User: What surface does this minibinder cover on its target, a putative PIN family toxin of a toxin-antitoxin system from a candidate division KSB1 bacterium?

Target: MRAVIDTNVFLAALINRSGAPAKLRTRWLNGEFVLATSQPVEFEYADVLLHSPMVQSEDVQILLEEVRDLSLLVPITGALQVCKDPDDNVFLETAITGGANFLVTKNLKHFPKKTHEGVRIVKVSTFLR

Starting binder: MFSYEEAKEKIKEKKEKFDKGQLRLAEFFVRKIEKRIGDPESLYILWAEILEESKDAEEAFNGMLEKGVKKYLPKEYKILVSLKR

Here is the predicted structure of the unmutated complex.
């Protein structure tokens, strides 16, 4: 089972180590699912997390090293233009191209449909069930 | 070295010539850098230089990552270099 994880989920995981996003990260690290990424998605992780005042840079670096070591890197082309915000298209294109079952986000409203080409857009609580 | 006006013209020319999908990915990085800096002119001059040196959109994408991100977002660049597989 493969998933793409929106940056806001990893940010929440770093802020609250006992919440549902942190539990999702632990399940990922335990090999319960495969994280799919792409170079633009990994850049987005670095850009957002390193500039957040709510998290320590050391914790961000550990997470980004985990992404490097434990993710499936998916090549994307930028062809997908479905979302109003262009930055969301890279997450969805990564999920579709990577054959992901889920795109996990805290912000469902950023994606126009609940399912795109077999990818289900879900909240963390839905994914963990 | 392009002036800012020359840079804008070069960018326009190359957007017509290169694969638009792959160029949108390079523009993703340009947009992210622009959001973080207060000097968009120097960024667009560098972008025009990268485009001039590039054979295609893939080289432009890699050039923006290696030169643009390194110059303007060195902290992120160091992490991204360590993430390469």

Advisor: It covers a mostly helical surface where the target's nonpolar P40, F43, L50 and L64 lie among acidic E42, E44, D47 and D87, with the loop around T77 at one edge. The binder's second and fifth helices supply most of the contacts. All structures and outcomes here are computed predictions, with no binding measurements behind them.

User: Is I79L in the binder good or bad for binding?

Advisor: Neither, according to the prediction, so the starting design stays. Leucine in the fifth helix rests against the target's L50 and L64 just as isoleucine does, suggesting that either shape suits this nonpolar patch.

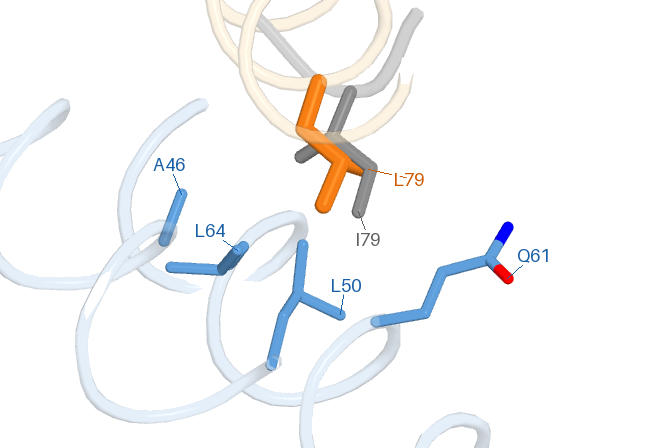
I79L beside target A46, L50, Q61 and L64, with the old side chain gray, the new one orange and the target's residues blue. These views use one predicted model apiece and draw its polar contacts as dashes; some don't hold up in repeat predictions, and the text doesn't count them.

User: True or false: F29L changes binding very little.

Advisor: False; predicted binding improves, making this the best design so far. Both side chains meet the target's F43 from the second helix. Binder L25 gains contact with target P40, while binder Q22 loses a backbone hydrogen bond to target T77. The smaller leucine may let the helix settle differently.

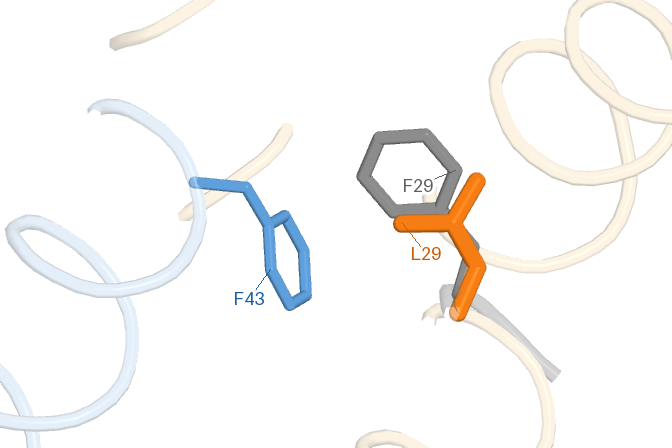
F29L beside target F43.

User: Does the binder attach better after F28R+R36S?

Advisor: No, it is predicted to attach less well, and both mutations are dropped. Binder F28 lies against the target's P40, F43, D87 and V90. Arginine keeps V90 and forms salt bridges with E44 and D87, but leaves P40 and F43. Serine at 36 gives up a salt bridge and a hydrogen bond to target D47. Either loss could be responsible.

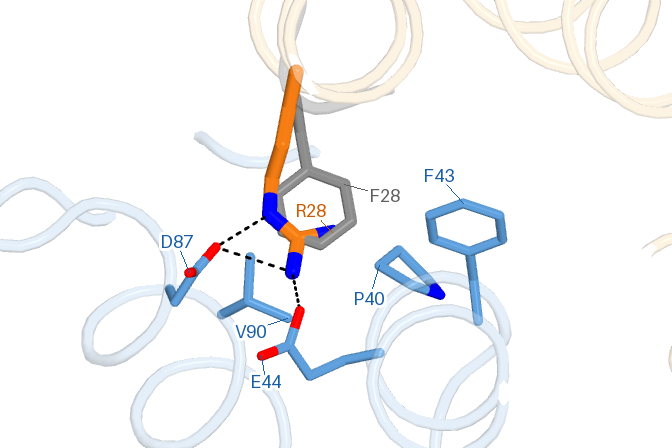
F28R among target P40, F43, E44, D87 and V90.

User: Is F61I+L73Y good or bad?

Advisor: Bad, by a large predicted margin, so neither is kept. Shrinking binder F61, in the fourth helix, nearly removes its contact with target Q39. Tyrosine at the binder's loop position 73 still meets target F43, adding contact with H51 and a hydrogen bond to D47. However, binder L80 leaves F43, so the larger ring may disturb neighboring packing, though this pair cannot settle the blame.

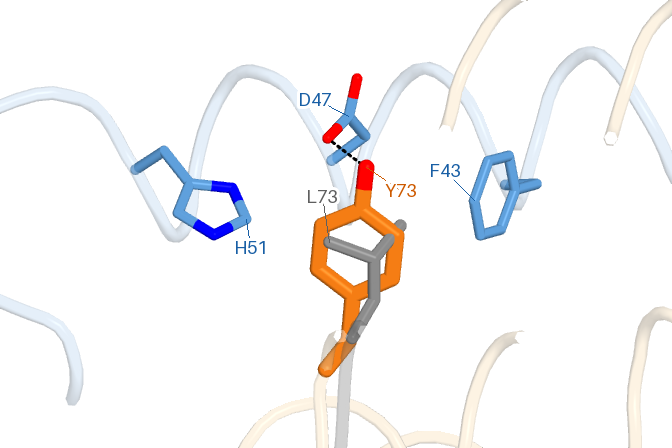
L73Y near target F43, D47 and H51.

User: True or false: L65F makes little difference.

Advisor: False; modelled binding improves greatly, and this becomes the best design so far. The contacts do not explain it. Binder L65 only grazes target Q39, phenylalanine has no lasting target contact, and hydrogen bonds elsewhere disappear. Better packing within the binder is one possibility.

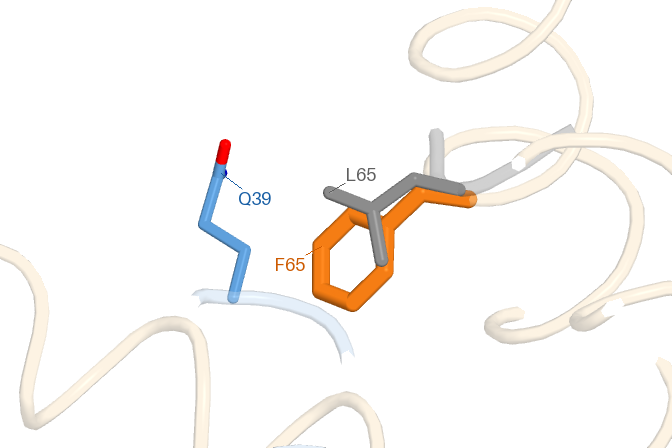
L65F with target Q39.

User: Does L25F make the binder attach better?

Advisor: No, predicted attachment is far weaker, and leucine stays. Both residues touch the target's P40, I76, T77 and G78, but binder R24 loses its hold on target Q81, and binder F28 leaves target D87. A rigid ring against this loop may displace its neighbors.

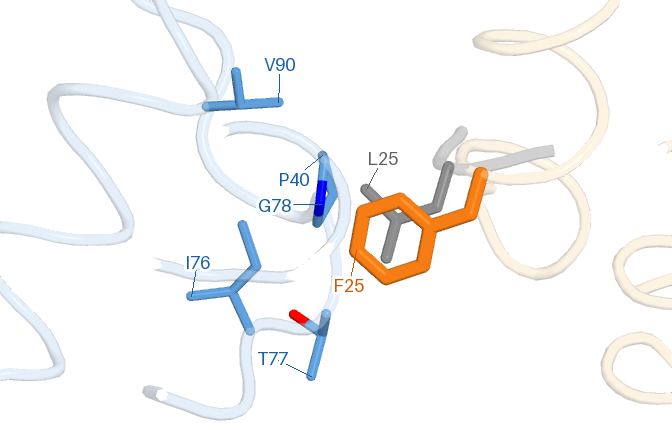
L25F beside target P40, I76, T77, G78 and V90.

User: Good or bad: K35F+R36L?

Advisor: Very bad in the prediction, so the pair is discarded. These second-helix residues form salt bridges, binder K35 with target D87 and binder R36 with target D47. Phenylalanine finds no stable partner, and leucine only brushes target D47 and H51. Removing positive charges from an acidic surface is the likely cost, though their shares are unknown.

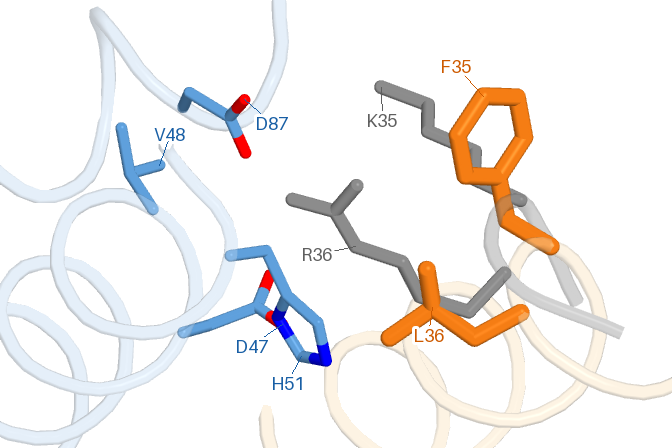
R36L and K35F near target D47, V48, H51 and D87.

User: True or false: E76V+L83M leaves binding much the same.

Advisor: False; computed binding improves, and both enter the best design so far. Binder E76 hydrogen-bonds to target H51 but puts a negative charge beside target D47. Valine gives up that bond, removes the like charge and reaches target F43. Methionine at 83 keeps the target's L64 and R68 while trading E65 for E42 and V67. Charge relief and better packing could each contribute.

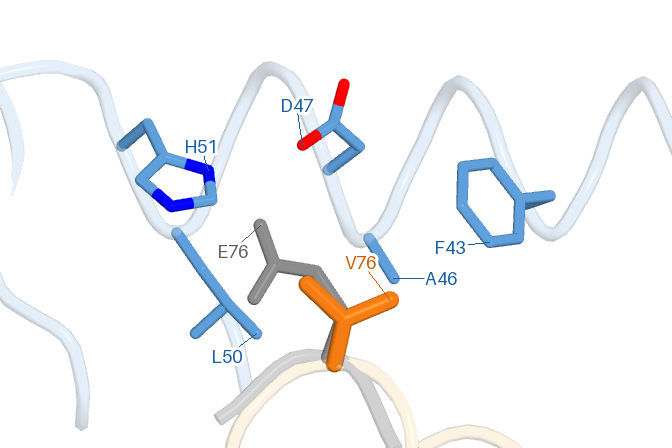
E76V among target F43, A46, D47, L50 and H51.

User: Is attachment better with R24N+L25M?

Advisor: No, it is predicted to be about as before, and neither is adopted. Asparagine at 24 loses arginine's hydrogen bonds to target A79 and Q81 but makes one to the backbone of G78. Methionine at 25 touches target P40, I76 and T77. Its flexibility may let it fit where phenylalanine fares poorly.

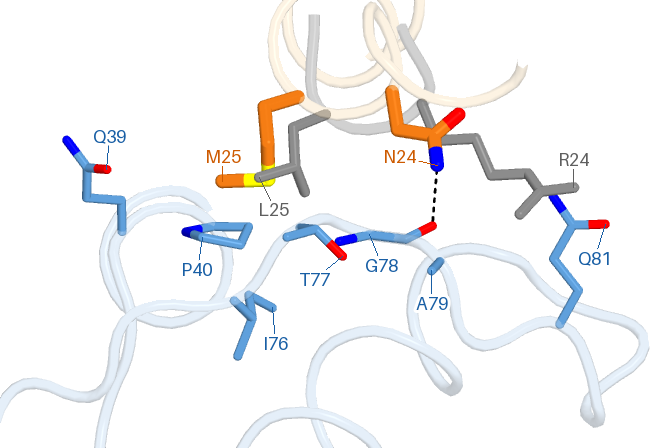
L25M and R24N beside target Q39, P40, I76, T77, G78, A79 and Q81.

User: Is R24Q+L80W good or bad?

Advisor: Bad, with a large predicted loss, so both are dropped. Glutamine at 24 retains a hydrogen bond to target Q81 but loses the one to A79. Tryptophan at 80 keeps target E42 and F43 while exchanging A46 for Q39, and binder I79 and M83 lose contacts. Crowding of the fifth helix by tryptophan seems plausible, although it is not tested alone.

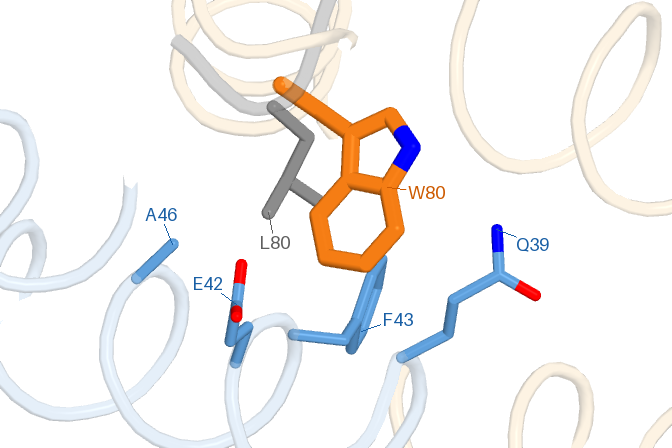
L80W among target Q39, E42, F43 and A46.

User: True or false: F61I alone changes binding very little.

Advisor: True in the model, and phenylalanine stays. Its contact with target Q39 vanishes at little apparent cost. That points toward L73Y as the trouble in the earlier pair, though the surrounding design now differs.

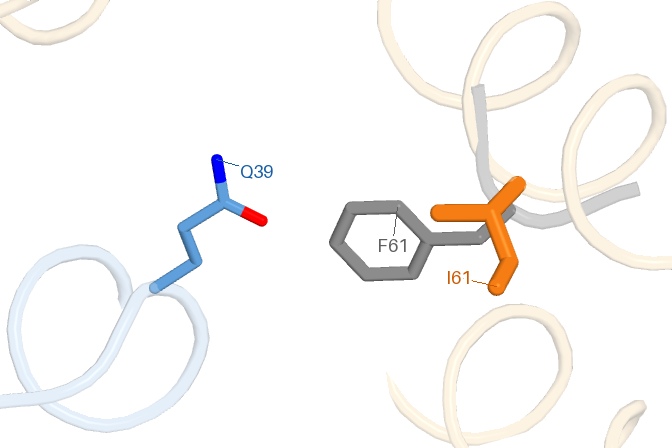
F61I with target Q39.

User: Does V69S help the binder attach?

Advisor: No, predicted attachment is about the same, so valine remains. Serine still touches target F43 from the fourth helix, and binder F65 now reaches it too, perhaps making up for the smaller, polar side chain.

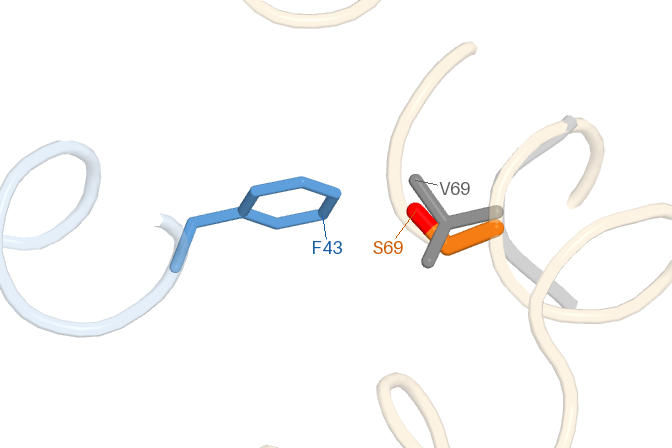
V69S beside target F43.

User: Good or bad for binding: L73S+K75R?

Advisor: Neither, as modelled, and the pair is not kept. Binder L73 by now only skims target F43, D47 and H51, so serine has little to lose. Arginine at 75 turns lysine's faint contact with target L50 into packing and a hydrogen bond to its backbone, without a clear overall gain.

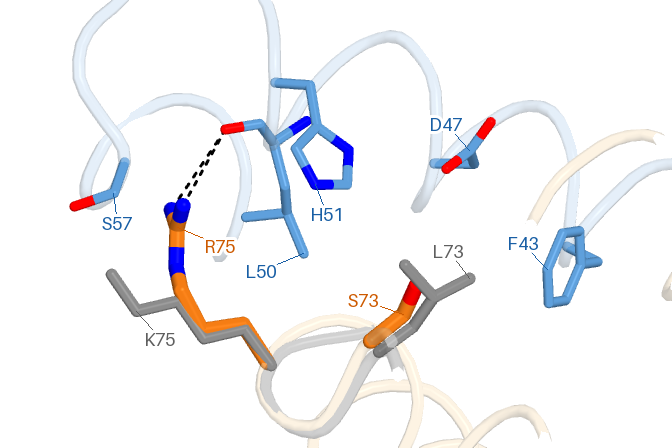
K75R and L73S with target F43, D47, L50, H51 and S57.

User: True or false: M83T has little effect.

Advisor: True, by prediction, and methionine is retained. Threonine keeps target L64 and picks up E65, but loses E42, V67 and R68. Methionine's reach therefore seems dispensable, hinting that E76V matters more in their shared improvement.

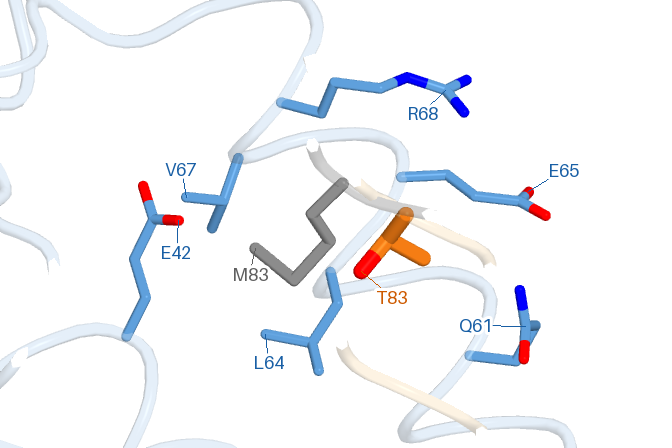
M83T near target E42, Q61, L64, E65, V67 and R68.

User: Does R36Y+M83Q give better attachment?

Advisor: No, it is expected to attach less well, so neither carries forward. Tyrosine at 36 hydrogen-bonds to target D47 and H51 but cannot reproduce arginine's salt bridge. Glutamine at 83 touches target L64, E65 and R68, leaving E42 and V67. Since threonine is tolerated there, the lost charge at 36 is the likelier cause.

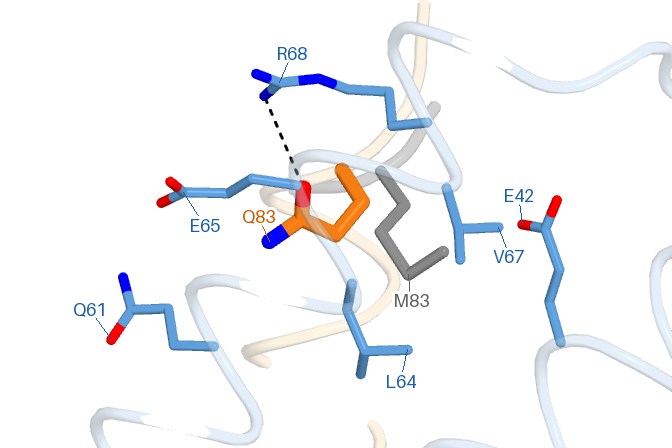
M83Q near target E42, Q61, L64, E65, V67 and R68.

User: Is R85L good or bad?

Advisor: Bad for predicted binding, so arginine stays. At the binder's tail, it forms a salt bridge with target E42, hydrogen-bonds to S71 and the backbone of V67 and R68, and lies against target R68 and L73. Leucine's side chain cannot make those polar bonds and holds no lasting contact, which probably explains the decline.

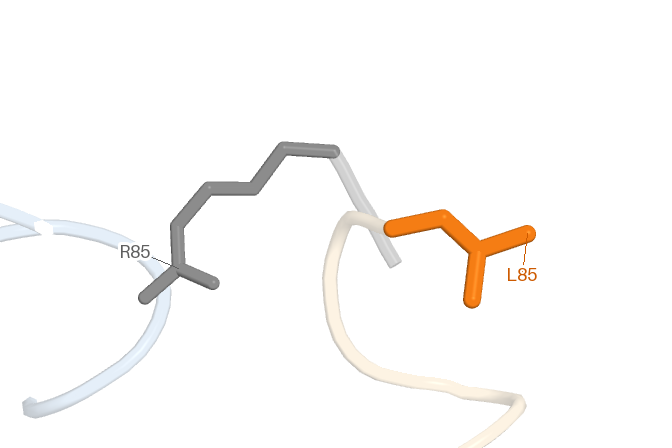
R85L, with the old binder laid onto the new pose and no target residue close enough to draw.

User: True or false: F28M+I79L changes binding very little.

Advisor: True in the prediction, and neither is adopted. Methionine at 28 keeps target P40 but loses F43, E44 and V90. Leucine at 79 keeps target L50, Q61 and L64 and adds A46. Position 28 apparently need not be aromatic, at least in this combination.

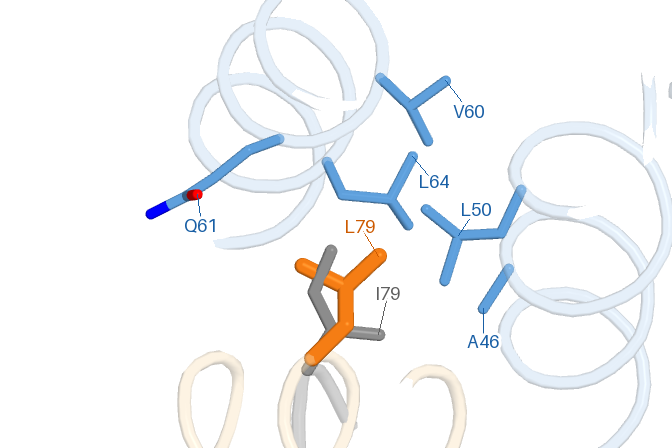
I79L among target A46, L50, V60, Q61 and L64.

User: Which design is best overall?

Advisor: The one carrying F29L+L65F+E76V+L83M, which is predicted to bind far better than the start, with a confidently modelled interface.

Final binder: MFSYEEAKEKIKEKKEKFDKGQLRLAEFLVRKIEKRIGDPESLYILWAEILEESKDAEEAFNGMFEKGVKKYLPKVYKILVSMKR

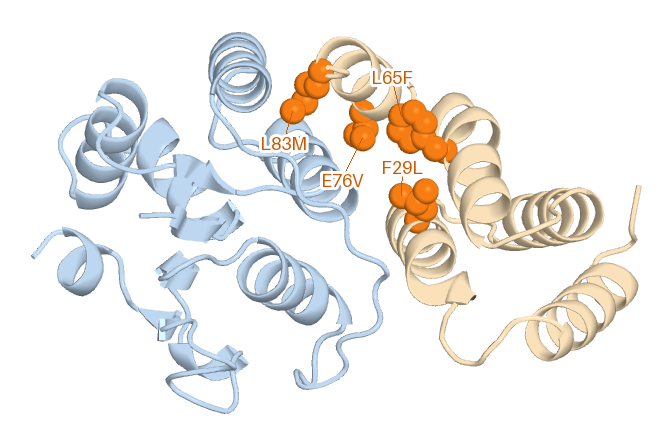
The final complex, with the target pale blue, the binder pale orange and the side chains that differ from the start as orange spheres.

User: What does this target want from a binder?

Advisor: The predictions favor nonpolar packing around the target's F43, supplied by binder F28, L29, V76 and L80, with leucine or isoleucine at binder 79 against target L50 and L64. Phenylalanine is favored at binder 65, though no direct contact accounts for it.

They also favor positive side chains along the acidic rim: binder R31, K32, K35 and R36 facing target E44, D47 and D87, and binder R85 facing target E42. Only R85 is tested alone, but every mutant replacing R36 fares worse. Binder positions 61, 69 and 83 accept smaller residues.

The predictions argue against removing those charges, placing an acid beside target D47, or putting a large ring at binder 25. Rings at binder 73 and 80 also look unfavorable, though that evidence comes from paired mutations.